# Editing a minibinder against a bacterial YaeQ family protein

The starting design was a helical minibinder of 92 residues, lying across the strands and neighbouring loops of its target, a bacterial YaeQ family protein.

Target sequence: MALKAIIHKAALNVSDLDNNLYGDHTLTVARHPSETEERMMVRLLAFALNAPPDNDQGTLEFGKDMWEPDEPALCQRDLTGLTVHEIELGQPEEKRLVRACGRSRRVTVFTYGSTAEAWWASVAEKLSRVRNLRVWMLPPAQVAELGPLADKSMDLQVTVQDGAWFVGQGGKTVEINPVPLFGA

Starting binder sequence: SRLIAELDRAIREARRDPDAFDAFYDRFQERIRRAMRRADPRAARRAGHRLRAMQFLKEQRRVRRREGLRPLSNRGSERIARGLKRFLRRNE

Here is the predicted structure of the unmutated complex.
């Protein structure tokens, strides 16, 4: 049975006050039927916070992700095809992370869920010498509040101040306080 | 230049007050919105971002005070106010 993407529209208004960066993005987001709304929201936040201020080293784009093995959630490729930045979500297996770090100039992981710290502990030794990897944990209770913001058509305000991420829609605000696990 | 002096004074006053930039927002938002109608679309969009962010921070300061949480710093609000000052200088 063929799986069909669930299509969402997202307007992102980004104010990164820690870096004095502002951006608007109008996105069409394909959600895999096995992707939770929570994961989709994390994917949108990863985009919002990592979209480059200019396109000199290519644009940040949604990758094939869950549709293809070993494909990233987000990927930025420069004009020569070099992967400048690869973004992984969740709790990827060690081999997947090693491959990502070998093919990309930078790799960022946003991990979440109640087992995120245990997951990192399970892979950390093998990645301890990797110099192009950063790992952030998004606190599980805070990430759980993102799923209810998901809608077919979203108008999201993303604000960063003092390291905290604030995600707003329709009078609701979710605060995310990322915790650095590696590479900070 | 009278407007710029007014903005500079308001920013200085706001730095001295824990609730500092709420008054700035309340005082200048309509003037900024009027200037946005005259500005080119890119400049207006940037000013709009700043107004939304300032309003958002105003709401967050209220919520954090109510819940006894540590206040957010005013550095972001000050950056916003300085950007809005530049916008008004160019588009007044």
């Amino acid at each position: 049975m063929a799986l069909k993407a669930i299509i969402h529209k997202a307007a992102l208004n980004v104010s990164d006050l820690d870096n004095n960066l502002y951006g608007d993005h109008t996105l069409t987001v394909a959600r895999h039927p096995s992707e939770t709304e929570e994961r989709m929201m994390v994917r949108l936040l990863a985009f919002a916070l990592n979209a480059p201020p200019d396109n000199d080293q290519g644009t940040l784009e949604f990758g094939k992700d869950m549709w293809e093995p070993d494909e990233p959630a987000l990927c930025q490729r420069d004009l020569t095809g070099l992967t400048v930045h690869e973004i992984e979500l969740g709790q990827p297996e060690e081999k997947r992370l090693v491959r990502a770090c070998g093919r990309s100039r930078r790799v960022t992981v946003f991990t979440y869920g109640s087992t995120a710290e245990a997951w990192w502990a399970s892979v950390a030794e093998k990645l301890s010498r990797v110099r192009n990897l950063r790992v952030w944990m998004l606190p599980p209770a805070q990430v759980a509040e993102l799923g209810p913001l998901a809608d077919k058509s979203m108008d999201l305000q993303v604000t960063v101040q003092d390291g905290a991420w604030f995600v707003g829609q329709g009078g609701k605000t979710v605060e995310i306080n990322p915790v650095p696990l590696f590479g900070a | 230049s009278r407007l710029i002096a007014e903005l500079d004074r308001a920013i200085r006053e706001a730095r001295r007050d824990p609730d500092a930039f709420d008054a700035f927002y309340d005082r200048f938002q309509e003037r900024i919105r009027r200037a946005m109608r005259r500005a080119d679309p890119r400049a207006a969009r940037r000013a709009g971002h700043r107004l939304r962010a300032m309003q958002f921070l105003k709401e967050q300061r209220r919520v954090r005070r109510r819940e006894g949480l540590r206040p957010l710093s005013n550095r972001g609000s000050e950056r916003i106010a300085r950007g809005l000052k530049r916008f008004l200088r160019r588009n007044e």

All structures and outcomes here were computed by modelling and comparing interfaces, and none was measured.

The binder's third helix supplied most of the contacts. Its Arg45 and Arg64 formed salt bridges with target Asp24 and Glu175, respectively. Between them, binder His49 and Arg50 rested on target Tyr22, binder Phe56 and Gln60 met target Phe166, and binder Leu57 touched target Leu17. The following loop hydrogen-bonded to target Gln161 and Asp162, while the fourth helix reached target Leu17 and Asp18.

## 1. R64I

After R64I, the binder was predicted to bind far more loosely than the starting design. Isoleucine removed the charge that paired the third helix with target Glu175, and the variant could not be placed reliably on the target. The salt bridge may have served as an anchor.

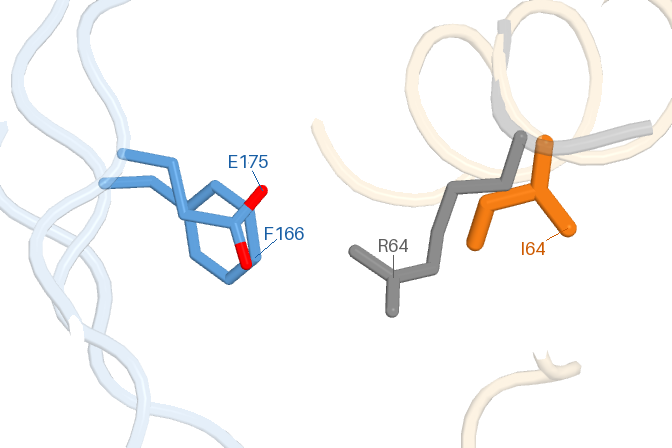
R64I overlaid on the earlier pose, with the old side chain gray, the new one orange, and target Phe166 and Glu175 blue. Here and below, any dashes link polar atoms that lie close in one sampled model; the discussion ignores those that don't recur across predictions.

## 2. R52S

The binder was modified through R52S, and its predicted affinity held about steady. Arg52, on the third helix, had only grazed target Asn13 and Gln157, and serine still brushed the latter, so there was apparently little to lose. The starting design was retained.

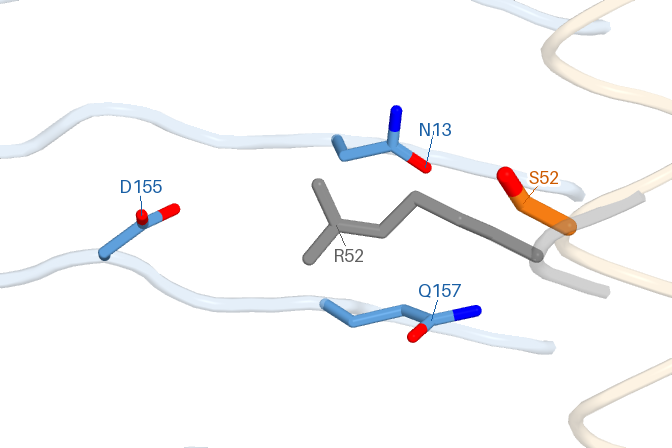
R52S beside target Asn13, Asp155 and Gln157.

## 3. Q60R+I80H

The Q60R+I80H variant was expected to bind much less strongly. Binder Gln60 had lain against target Phe166, and binder Ile80 against target Leu17. Charged or polar replacements might have suited these hydrophobic partners poorly, but no dependable pose emerged and neither edit was tested alone.

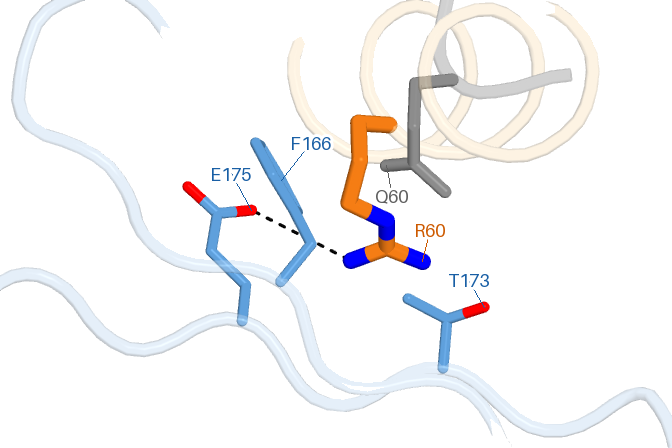
Q60R beside target Phe166, Thr173 and Glu175.

## 4. L57I+Q60F

In the prediction, the L57I+Q60F variant seemed to bind less strongly than the best design so far. Binder residue 57 switched from target Leu17 to Thr159, while the new ring at 60 covered target Phe166 and Thr173. Elsewhere, binder Arg45 lost its salt bridge and binder Arg79 its hydrogen bond to target Asp18. These losses may have outweighed the added packing.

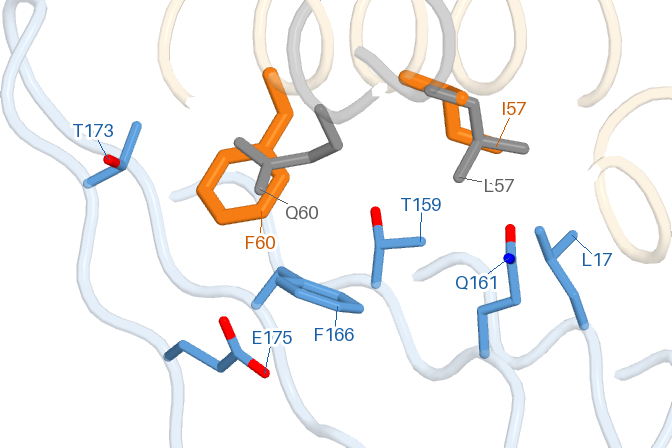
L57I+Q60F among target Leu17, Thr159, Phe166 and Thr173.

## 5. I11T

The I11T variant was predicted to bind more avidly than the best design so far. Neither isoleucine nor the more polar threonine made lasting contact with the target from this position in the first helix, so the contacts did not explain the gain. I11T was carried forward.

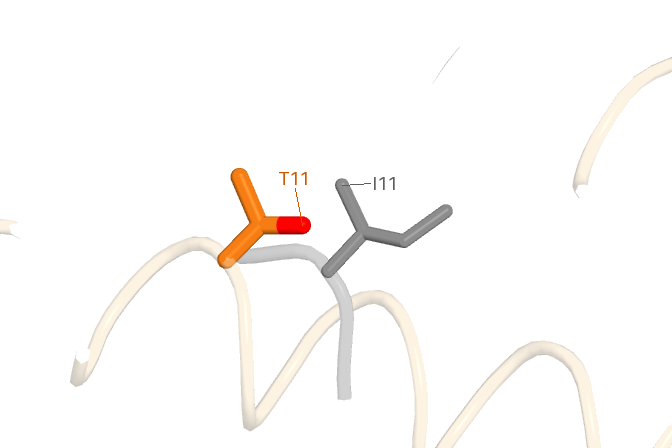
I11T, with no target residue near enough to draw.

## 6. F56Y

After F56Y, modelled binding became far looser. Binder Phe56 had lain across target Gln157, Thr159, Phe166 and Thr173. Tyrosine reached target Gly168 but left Thr159 and Phe166. Its hydroxyl, which needs room and a polar partner, may have displaced the ring.

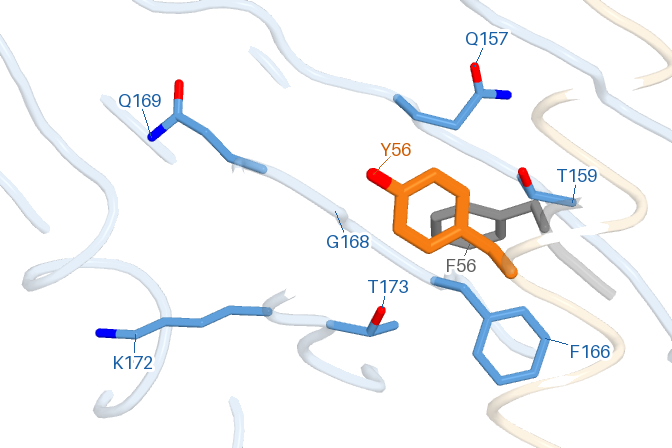
F56Y among target Gln157, Thr159, Phe166, Gly168 and Thr173.

## 7. H49D+R50Y

The third helix was modified through H49D+R50Y, and predicted affinity rose. Both positions stayed against target Tyr22, and binder Arg46 joined them. Binder Asp49 also gave up histidine's hydrogen bond to target Asp24 and brought a like charge close to it, normally a penalty. Better packing around the target tyrosine may have compensated, although neither edit could be credited alone. Both were kept.

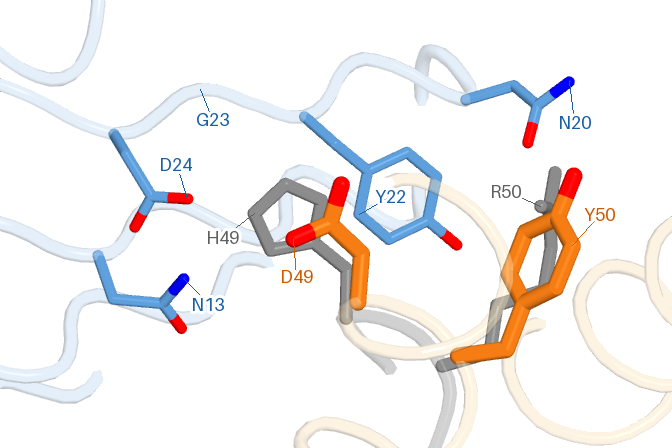
H49D+R50Y near target Asn13, Asn20, Tyr22 and Asp24.

## 8. N74L+I80V

The N74L+I80V variant was expected to bind more strongly. In the fourth helix, position 74 had no persistent target contact before or after, and the smaller Val80 only skimmed target Leu17 and Tyr22. However, binder Ala53 now met target Leu17, and binder Leu72 reached target Gln161, suggesting that the interface had settled differently. Both edits were carried forward.

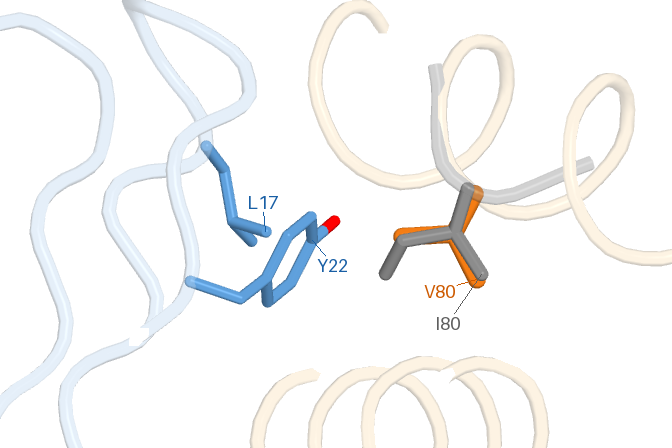
I80V beside target Leu17 and Tyr22.

## 9. F56N

As modelled, the F56N variant seemed to bind far less strongly than the best design so far. Asparagine hydrogen-bonded to target Gln157 but abandoned Thr159 and Phe166. The new contacts of binder Ala53 and Leu72 also vanished, as did a backbone hydrogen bond to target Asp162. Polar gains, including a salt bridge from binder Arg52 to target Asp24, apparently could not replace the ring's packing.

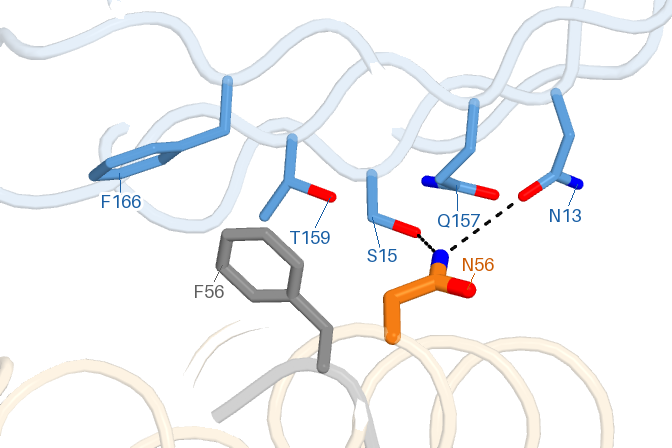
F56N near target Gln157, Thr159 and Phe166.

## 10. F56E

The F56E variant was predicted to bind less avidly than the best design so far. Glutamate stayed against target Thr159 and Phe166, perhaps explaining why it cost less than tyrosine or asparagine had. Still, a flexible, charged side chain probably matched this surface less well than a nonpolar ring.

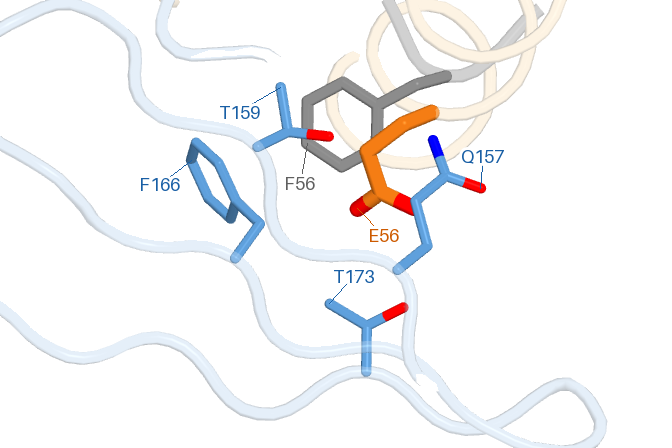
F56E beside target Gln157, Thr159, Phe166 and Thr173.

## 11. L57Y

After L57Y, the binder was expected to bind far more loosely. Leu57 on its third helix had made a hydrophobic contact with target Leu17. The bulkier tyrosine may not have fitted, but the variant's placement was too uncertain to show this.

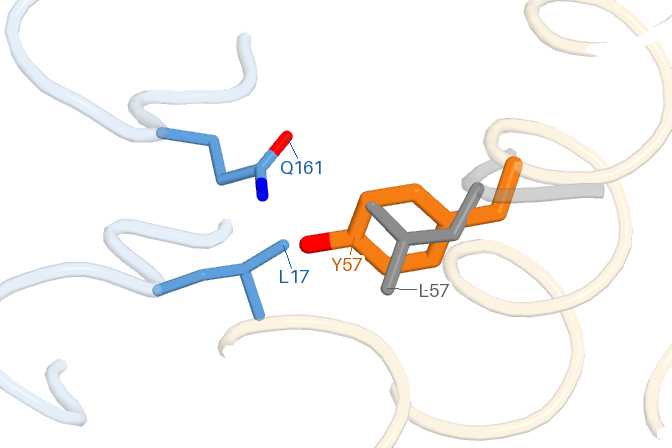
L57Y beside target Leu17 and Gln161.

## 12. D49I+S73N

The binder was modified through D49I+S73N, and its computed affinity fell sharply. Binder Ile49 removed the charge near target Asp24 and lay against target Tyr22 and Gly23. In the binder's loop, Asn73 still hydrogen-bonded to target Gln161 and Asp162 but lost the backbone bond to the latter. Binder Ala53 also left target Leu17. Altered loop geometry may have contributed, though the edits were not separated.

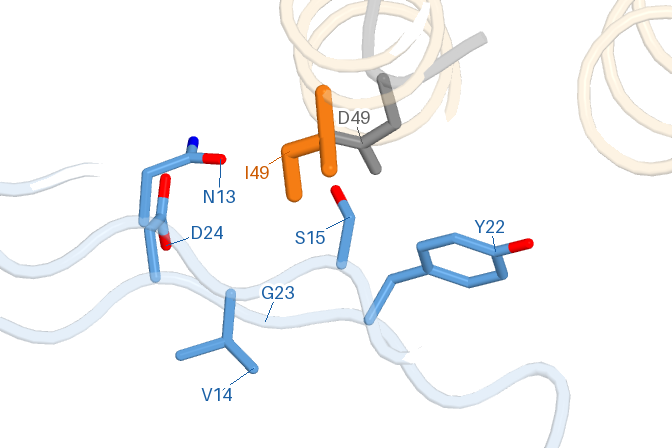
D49I near target Asn13, Tyr22, Gly23 and Asp24.

## 13. F56V+L72F

The F56V+L72F variant was predicted to bind much less strongly. Both original residues had touched target Phe166, one from the third helix and one from the loop. Shrinking the first while enlarging the second may have spoiled their shared fit, but no trustworthy pose was available to check.

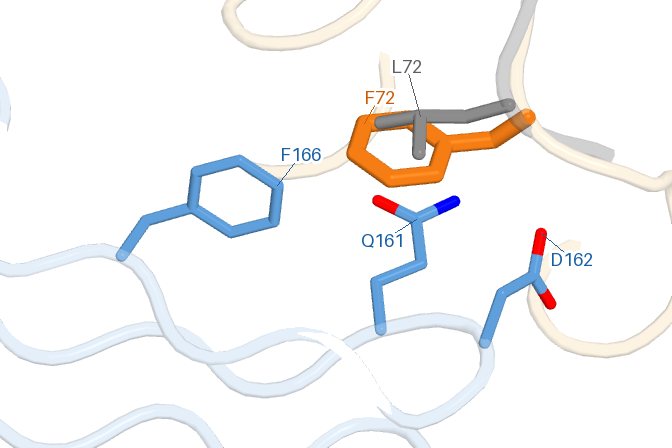
L72F beside target Gln161, Asp162 and Phe166.

## 14. R64L

In the prediction, the R64L variant seemed to bind far less strongly than the best design so far. Like isoleucine earlier, leucine could not form the salt bridge to target Glu175 and left the binder's position uncertain. This strengthened the inference that the charge pair mattered.

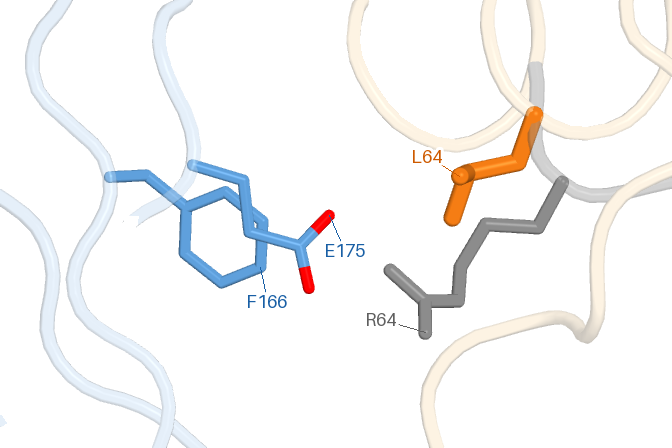
R64L beside target Phe166 and Glu175.

## 15. Y50K+S73Y

The Y50K+S73Y variant was expected to bind far less avidly than the best design so far. It removed an aromatic partner of target Tyr22 and put a large ring where serine had bonded to target Gln161 and Asp162. Either could have been disruptive, and the complex could not be modelled reliably.

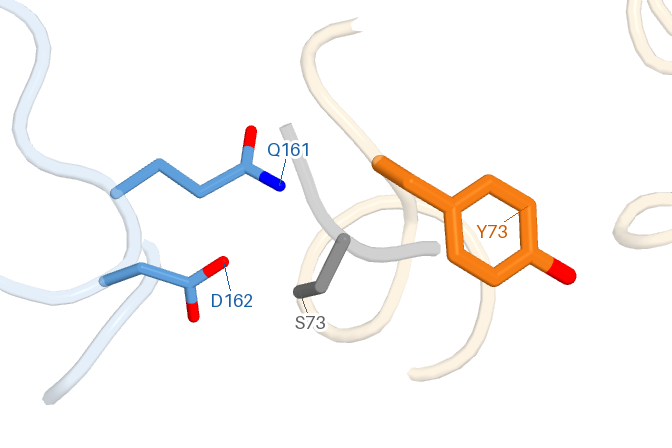
S73Y beside target Gln161 and Asp162.

## 16. Y50H+R79I

After Y50H+R79I, predicted binding was looser. Binder His50 stayed against target Tyr22 and added a hydrogen bond to it, while Ile79 on the fourth helix touched target Asn20 as arginine had. The contacts did not explain the decline, and the edits were dropped.

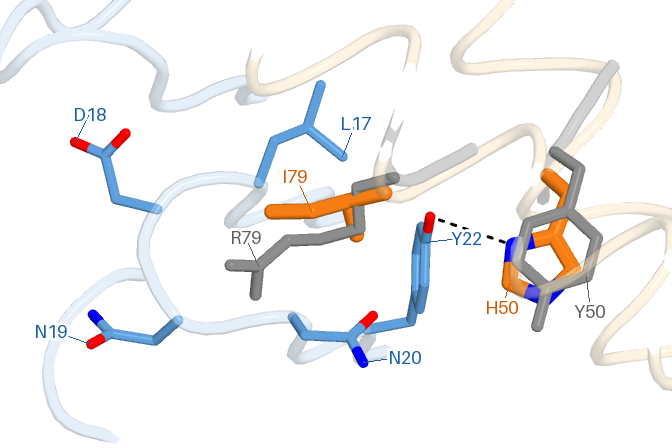
Y50H+R79I near target Leu17, Asp18, Asn20 and Tyr22.

## The final design and what the target favored

The overall best design carried I11T+H49D+R50Y+N74L+I80V. It had a confidently modelled interface and was predicted to bind far better than the start.

Final binder sequence: SRLIAELDRATREARRDPDAFDAFYDRFQERIRRAMRRADPRAARRAGDYLRAMQFLKEQRRVRRREGLRPLSLRGSERVARGLKRFLRRNE

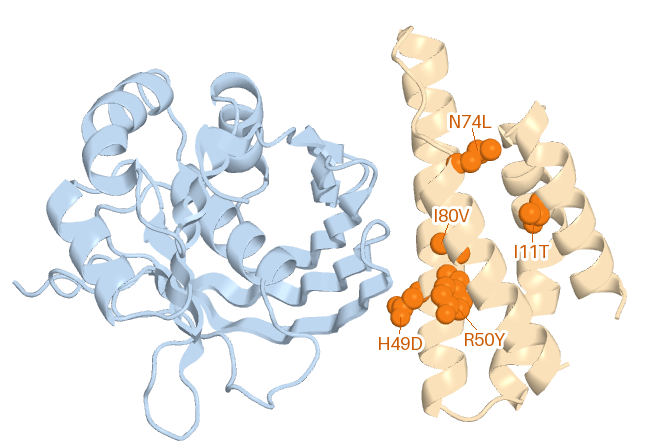
The final complex, with the target pale blue, the binder pale orange and the changed side chains as orange spheres.

The predictions favored a hydrophobic centre on the binder's third helix, with phenylalanine at 56 against target Thr159 and Phe166, and leucine at 57 and alanine at 53 against target Leu17. Binder Gln60 and Leu72 added packing around target Phe166. Beside this centre, they favored arginine at 64 opposite target Glu175, and a small serine at 73 hydrogen-bonding to target Gln161 and Asp162. Binder Asp49 with an aromatic Tyr50 suited target Tyr22, although the evidence at positions 49, 50, 60, 72 and 73 came only from paired edits.

The clearest changes to avoid, according to the predictions, were hydrophobic replacements for binder Arg64, tyrosine at 57, and polar or charged groups at 56, where even one added hydroxyl carried a large predicted cost.